# Reading a nanobody interface with a DUF1462 family protein

The target, a DUF1462 family protein from the Terrabacteria group: MEQPVTVRIFGTLIACREGTVDAWRDTAAFARRALGKRFGNRVAVEYYALFSPEMDRFPEVVALVAAGQGQVPLVFVEGELLSSGGKVSVPDIRRRLEAIGLKPQL

The starting nanobody: EVQLVESGGGLVQPGGSLRLSCAASDYPVSSLETGWYRQAPGKGREFVAAIFIDGGTDYADSVKGRFTISRDNSKNTVYLQMNSLRAEDTAVYYCAAVDLIRNGNFYWGQGTQVTVSS

Co-folded model of the target and the binder:
């Protein structure tokens, strides 16, 4: 497989204005660094804001949240939902990546 | 529980204008990321516009320059001003919001019909 495994995180653009940070953009950047250390360039972490034009690429995600079946943040690995709501869990993402056959570097 | 109620839809001629309102209840709109999606017959919901907690905005390319989203915290309401309407804008318009501060829940209104027809 020459293309990286894709992790997609769906959240929002802006952190809370009161200084409490669960800005999913920053969480996605952290996940990208941690997973990149473990898997190198064989994993790509993408972040999308639910209130953005890019969501036209993901009608199934919009439909899921419109049906009340998802909470921000949503995490997908290769198109399959890993988690909905709560926190983005790097350990859970790592376990899913290993289960589908990605081997750690180092 | 946040509740969202849309209003202001209707029938309008091409080139006309409408203003949609989305009134929020049970939580301040100033603490929500809020936006509009629309759904034409036979299509999925399509992003239209968003206003973020810090006041920043974003728009779909198809509506840039024609639509303006705004927020009035004193009325707990978000507006979508739609100018230069086209037949392609015909859809049910849904207000949506995310409560990032408390729970990450996504809320939808029931929708308001906008029909652009000569």
């Amino acid at each position: 497989m020459e293309q990286p495994v894709t992790v997609r995180i769906f959240g929002t653009l802006i952190a809370c204005r009161e200084g409490t940070v669960d800005a999913w953009r920053d969480t996605a950047a952290f996940a990208r660094r941690a997973l990149g250390k473990r898997f190198g360039n064989r994993v790509a972490v993408e972040y999308y804001a639910l209130f953005s034009p890019e969501m036209d690429r993901f009608p199934e995600v919009v439909a899921l949240v419109a049906a009340g079946q998802g909470q921000v943040p949503l995490v997908f690995v290769e198109g399959e939902l890993l988690s909905s709501g709560g926190k983005v869990s790097v350990p859970d993402i790592r376990r899913r990546l290993e289960a589908i056959g990605l081997k750690p570097q180092l | 529980e946040v509740q969202l109620v849309e209003s202001g839809g209707g029938l309008v001629q091409p080139g006309g204008s409408l203003r949609l309102s989305c009134a929020a209840s049970d939580y301040p709109v100033s603490s929500l990321e809020t936006g509009w999606y629309r759904q034409a017959p036979g299509k999925g919901r399509e992003f239209v516009a968003a206003i973020f907690i810090d006041g920043g905005t974003d728009y779909a390319d198809s509506v840039k320059g024609r639509f303006t989203i705004s927020r009035d915290n004193s009325k707990n309401t978000v507006y979508l001003q739609m100018n230069s309407l086209r037949a392609e804008d015909t859809a049910v318009y849904y207000c949506a919001a995310v409560d990032l501060i408390r729970n990450g829940n996504f809320y939808w209104g029931q929708g308001t019909q906008v029909t652009v027809s000569s």

The site is built largely from target loops, including T12 to A15, T20, L50 to S52 and Q69 to V72. Helices add P53, M55, D56, V62, V65 and A66, and a strand adds L74. This surface mixes hydrophobic side chains with polar groups and backbone available for hydrogen bonding.

All structures and outcomes here come from computation, with nothing measured in the laboratory. Residues are numbered sequentially along each chain, without an antibody numbering scheme. Every swap is in the binder, and each variant is built from and compared with the running best, initially the starting nanobody.

## 1. G35Y

Problem: What happens when G35Y puts an aromatic ring in CDR1?

Solution: The swap is predicted to be severely damaging. Binder G35 only grazes target F51, and with tyrosine no reliable binding arrangement emerges. Having no side chain, glycine may leave room that the target's ring needs.

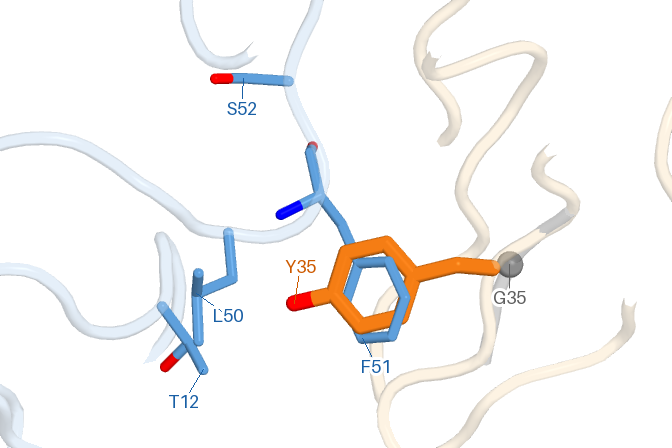
G35Y laid onto the earlier design's pose near target T12, L50, F51 and S52, with the old side chain gray, the new one orange and target residues blue. Here and below, any dashes link polar atoms that lie close in one sampled model; the text goes by what most predictions agree on, which may be fewer bonds.

## 2. F106L

Problem: How does F106L, a smaller hydrophobic residue in CDR3, fare?

Solution: It is predicted to be tolerated, leaving the running best unchanged. Binder F106 rests against target L50, F51, V65 and V72, whereas leucine keeps L50 and V65. Gains elsewhere may compensate: binder E33 hydrogen-bonds to the backbone of target L13, and binder L100 reaches target I14.

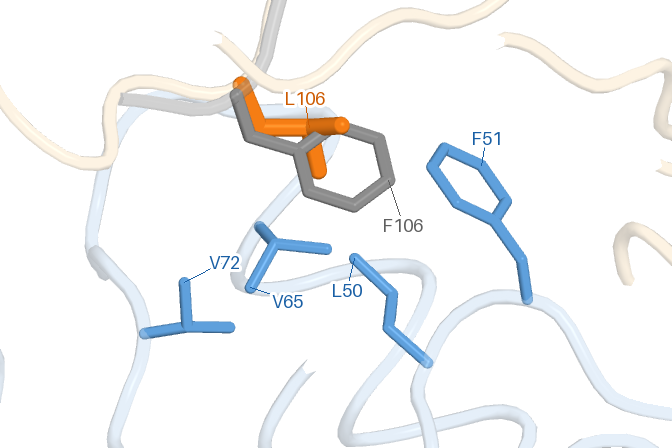
F106L beside target L50, F51, V65 and V72.

## 3. G35R/A50L

Problem: What follows when G35R/A50L enlarges residues in both CDR1 and CDR2?

Solution: The pair is predicted to be highly damaging. Binder G35 and A50 both lie against target F51, the glycine only lightly, and the variant cannot be placed with confidence. Crowding of that ring is plausible, though neither swap can be blamed individually.

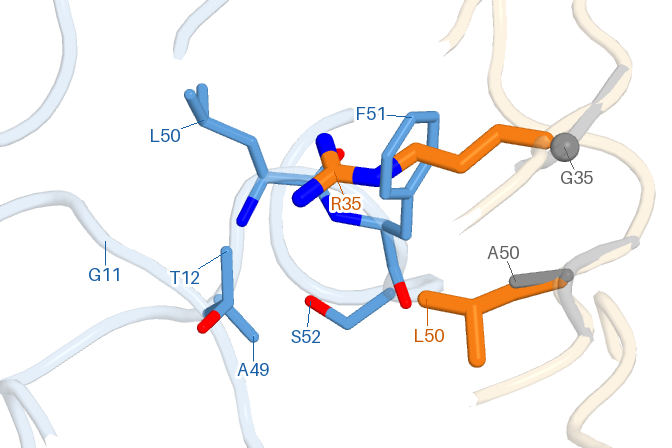
G35R/A50L laid onto the earlier design's pose, with target residues including T12, L50, F51 and S52.

## 4. G35I

Problem: How does a branched aliphatic side chain, introduced by G35I, compare with glycine?

Solution: Isoleucine is predicted to be severely damaging. The light contact with target F51 gives way to an uncertain complex. Isoleucine is chemically a good partner for phenylalanine, so lack of space is the likelier cause.

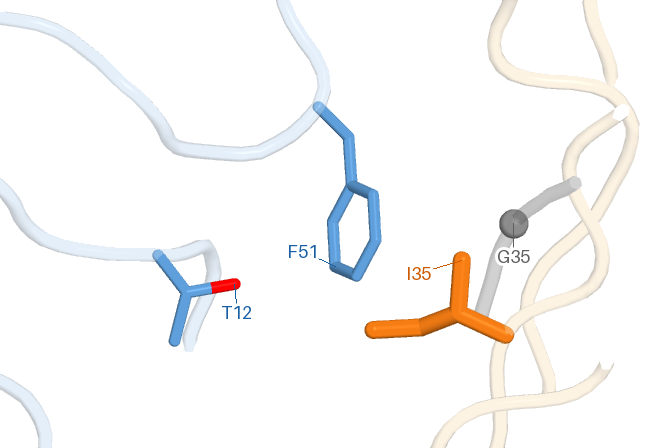
G35I with target T12 and F51.

## 5. F106Y

Problem: F106Y adds a single hydroxyl to a CDR3 ring. What is the effect?

Solution: The addition is predicted to be damaging. Binder F106 sits among target L50, F51, V65 and V72, while the tyrosine variant has no dependable placement. Burying a hydroxyl among these nonpolar side chains may cost it its hydrogen bonds to water without replacing them.

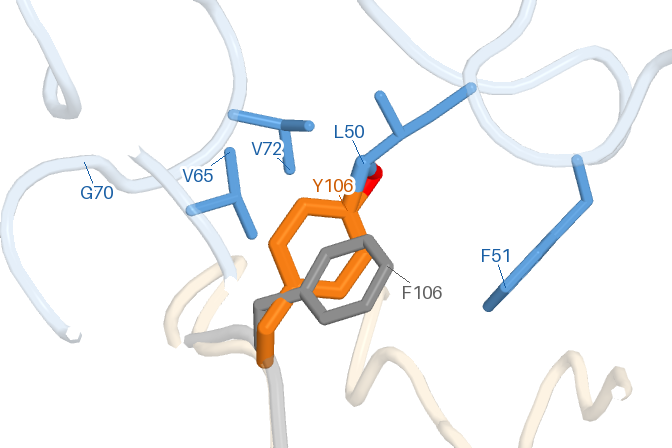
F106Y among target L50, F51, V65, G70 and V72.

## 6. A97F

Problem: What does the extra bulk of A97F do in CDR3?

Solution: The swap is predicted to be tolerated and is not carried forward. Alanine and phenylalanine alike only skim target F51, suggesting that the side chain points away from the interface. Elsewhere, binder L100 gains contact with target I14 and V72, while binder W108 loses its packing against target V65.

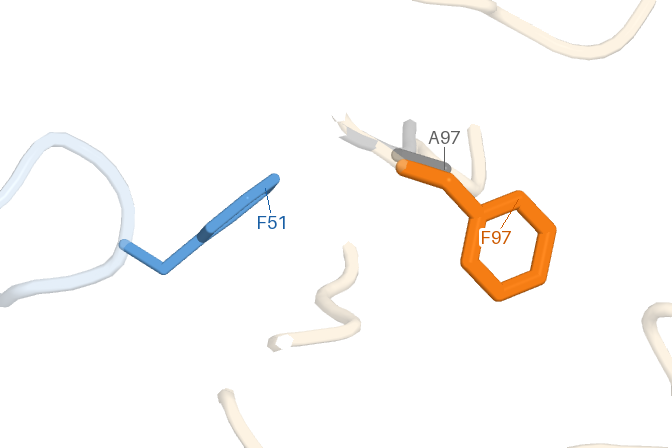
A97F with target F51.

## 7. A50W/G104N

Problem: How does the design respond to A50W/G104N, a large ring in CDR2 and an amide in CDR3?

Solution: This variant is predicted to be strongly damaging. Beforehand, binder A50 touches target F51, and binder G104 shares a backbone hydrogen bond with target V72. Afterward, no convincing complex is found. Tryptophan may crowd the target's ring, but the two effects cannot be separated.

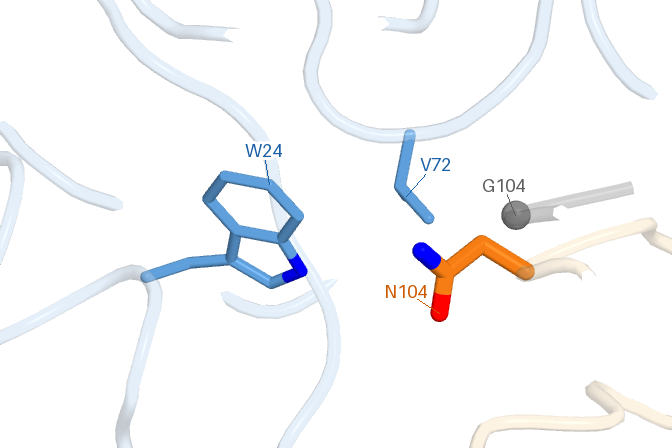
The G104N swap with target W24 and V72.

## 8. D58N

Problem: D58N turns a CDR2 carboxylate into a neutral amide. What results?

Solution: The swap is predicted to be advantageous and enters the running best. Binder D58 leans on target P53, whereas asparagine hydrogen-bonds to the backbone of target F51. Unlike charged aspartate, asparagine can donate a side-chain hydrogen bond to a backbone carbonyl, which probably explains the gain at almost unchanged size.

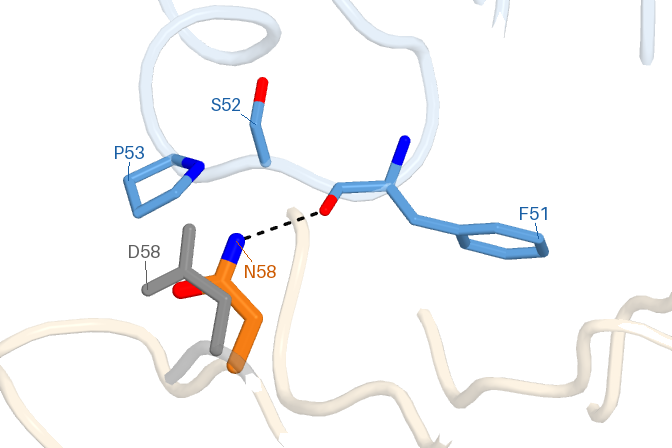
D58N beside target F51, S52 and P53.

## 9. E33W

Problem: What comes of E33W, which trades a CDR1 acid for a broad aromatic surface?

Solution: The trade is predicted to be damaging. In the running best, binder E33 hydrogen-bonds to target T12 and lies against target F51. Tryptophan keeps the latter contact and adds target L13, but drops the hydrogen bond. Extra packing, including binder W108 against target V62, apparently fails to repay that loss.

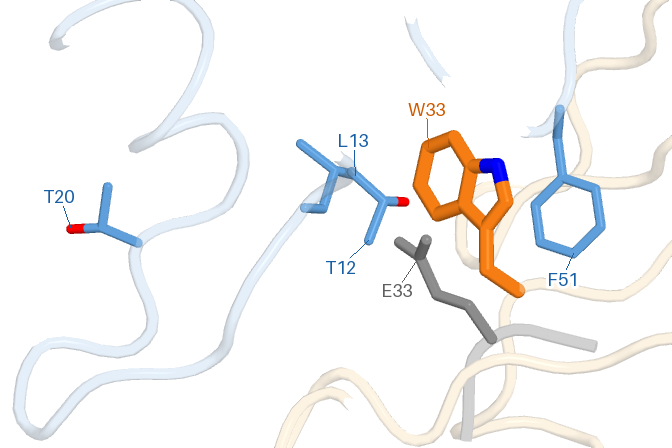
E33W with target T12, L13, T20 and F51.

## 10. G35I/F52Y

Problem: What happens when G35I/F52Y combines the CDR1 isoleucine with a new hydroxyl in CDR2?

Solution: Together they are predicted to be severely damaging. In the running best, binder F52 contacts target L13 and F51, and binder G35 brushes the latter. The variant's placement is unresolved. G35I has a similar effect alone on the starting design and could explain this result, so little can be learned about F52Y.

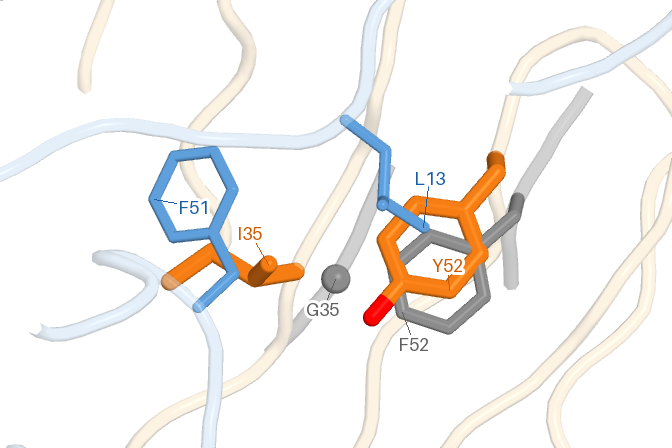
G35I/F52Y near target L13 and F51.

## 11. N58F

Problem: How does a ring compare with the CDR2 amide in N58F?

Solution: The ring is predicted to be damaging. It settles against target S52 and P53, and binder W108 gains target V62, but the hydrogen bond to the backbone of target F51 disappears. Both aspartate and phenylalanine offer only packing here and trail asparagine, which suggests that the bond matters more.

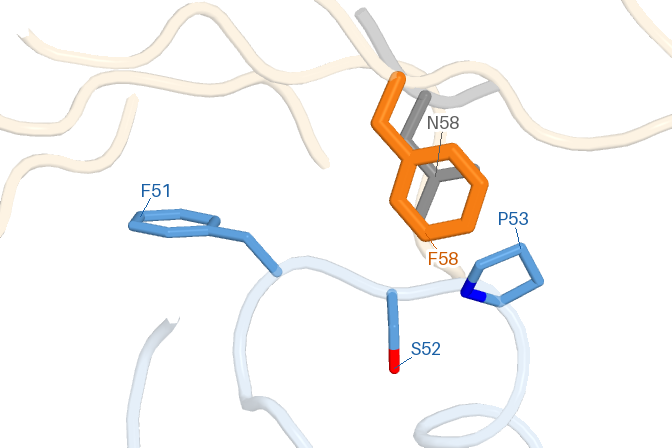
N58F beside target F51, S52 and P53.

## 12. G35D/G104L

Problem: G35D/G104L gives two glycines side chains, one acidic and one hydrophobic. How does it fare?

Solution: The combination is predicted to be highly damaging. In the running best, binder G35 is in marginal contact with target F51, as binder G104 is with target Q71 and V72. The variant yields no trustworthy arrangement. Neither swap is isolated, although the result fits the pattern of every other replacement of binder G35.

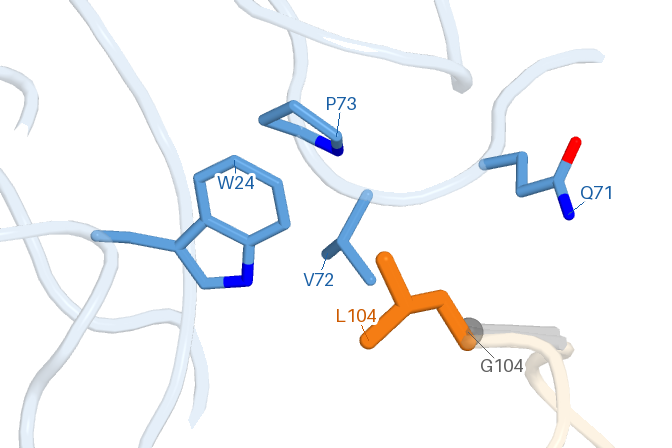
G104L laid onto the earlier design's pose near target W24, Q71, V72 and P73.

## 13. E33N/L100V

Problem: What is the effect of shortening side chains in CDR1 and CDR3 with E33N/L100V?

Solution: This variant is predicted to be advantageous, and both swaps join D58N in the running best. Binder N33 retains glutamate's hydrogen bond to target T12 and its contact with target F51, adding a bond to the backbone of target L13. Binder position 100 shifts its packing from target T12 to I14.

Binder V98 and W108 also gain target V72 and V62, respectively. The new hydrogen bond and a closer hydrophobic fit may both help, but neither swap can take the credit alone.

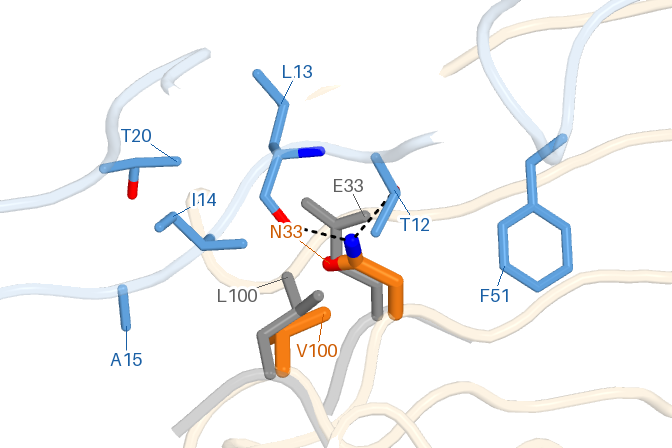
E33N/L100V with target T12, L13, I14, A15, T20 and F51.

## 14. G104F

Problem: What does G104F, an aromatic ring in place of a CDR3 glycine, do?

Solution: It is predicted to be advantageous and is kept in the running best. The backbone hydrogen bond with target V72 survives, and the ring now covers target I14 and V72. New hydrogen bonds also link the backbone of binder V100, N103 and F106 to target A15, Q71 and G70, respectively. The ring probably buries hydrophobic surface while steadying the loop.

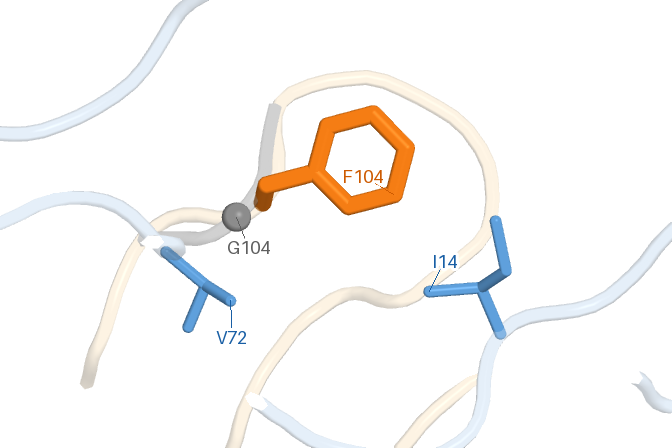
G104F with target I14 and V72.

## 15. V98S

Problem: V98S makes a CDR3 side chain smaller and polar. What follows?

Solution: Serine is predicted to be severely damaging. Binder V98 nestles against target F51 and V72, while serine makes only glancing contact with target T12 and F51, probably leaving a hydrophobic gap.

Binder Y37 also loses target M55, and hydrogen bonds from binder D54 and N103 to target T20 and Q71 vanish. New packing of binder A96 and V100 against target F51 and L13 apparently cannot compensate.

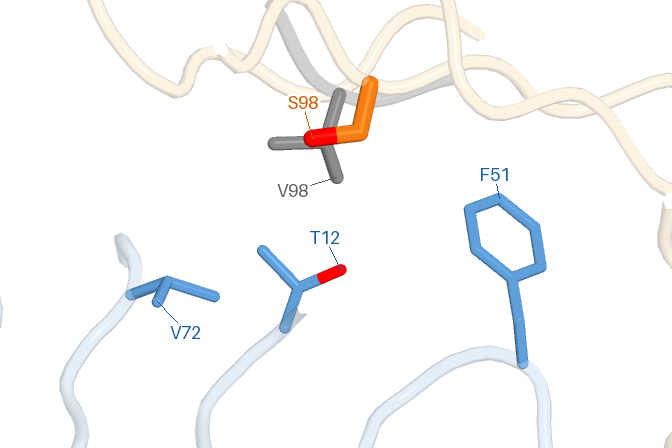
V98S near target T12, F51 and V72.

## 16. N33D

Problem: How does N33D, which keeps the shape but adds a charge, affect the design?

Solution: The change is predicted to be damaging. Aspartate preserves the hydrogen bond to target T12 and the contact with target F51, but loses the bond to the backbone of target L13. The likely reason is that a carboxylate lacks the amide's hydrogen-bond donor.

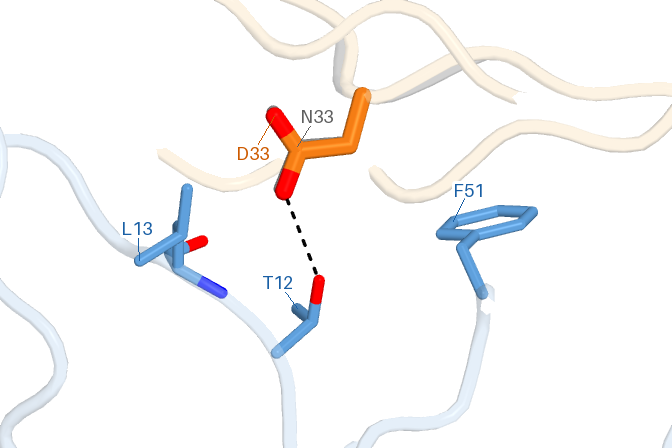
N33D with target T12, L13 and F51.

## 17. Y59D

Problem: What happens when Y59D replaces a CDR2 ring with a short acid?

Solution: The swap is predicted to be tolerated, and the running best stands. Either residue scarcely reaches target P53, consistent with a peripheral position. Binder F106 loses its backbone hydrogen bond with target G70 at no evident cost.

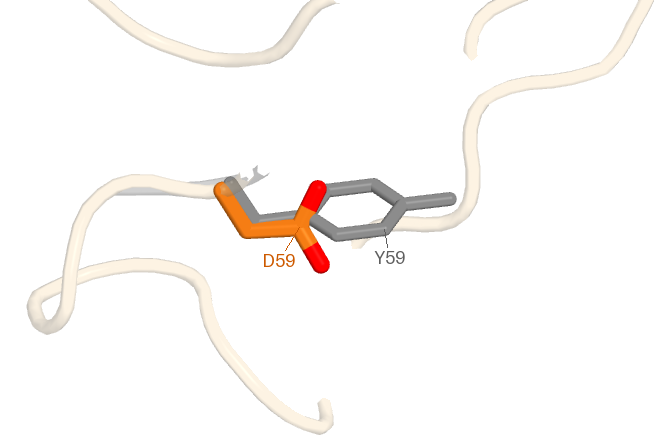
Y59D, with no target residue close enough to be drawn.

## What this target wants from a binder

The overall best design carries E33N/D58N/L100V/G104F: EVQLVESGGGLVQPGGSLRLSCAASDYPVSSLNTGWYRQAPGKGREFVAAIFIDGGTNYADSVKGRFTISRDNSKNTVYLQMNSLRAEDTAVYYCAAVDVIRNFNFYWGQGTQVTVSS

It is predicted to be far better than the starting nanobody, with moderate confidence in the modelled interface.

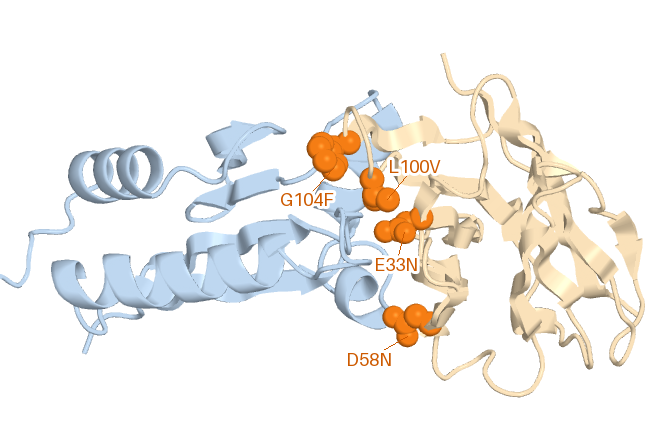
The whole final complex, with the target pale blue, the binder pale orange and side chains that differ from the start as orange spheres.

The predictions favor a hydrophobic cradle for target F51, lined by binder Y37, F47, A50, F52 and V98, with glycine at binder position 35. Alongside it, they favor phenylalanine at binder position 104 against target I14 and V72, and phenylalanine or leucine at 106 against target L50 and V65. Binder V100 and W108 extend this packing, though neither is tested alone.

At binder positions 33 and 58, the predictions favor asparagine, whose neutral amide bonds to the backbone of target L13 and F51, respectively. They disfavor acids or aromatic rings at those two positions, serine at 98, tyrosine at 106 and every side chain tried at 35.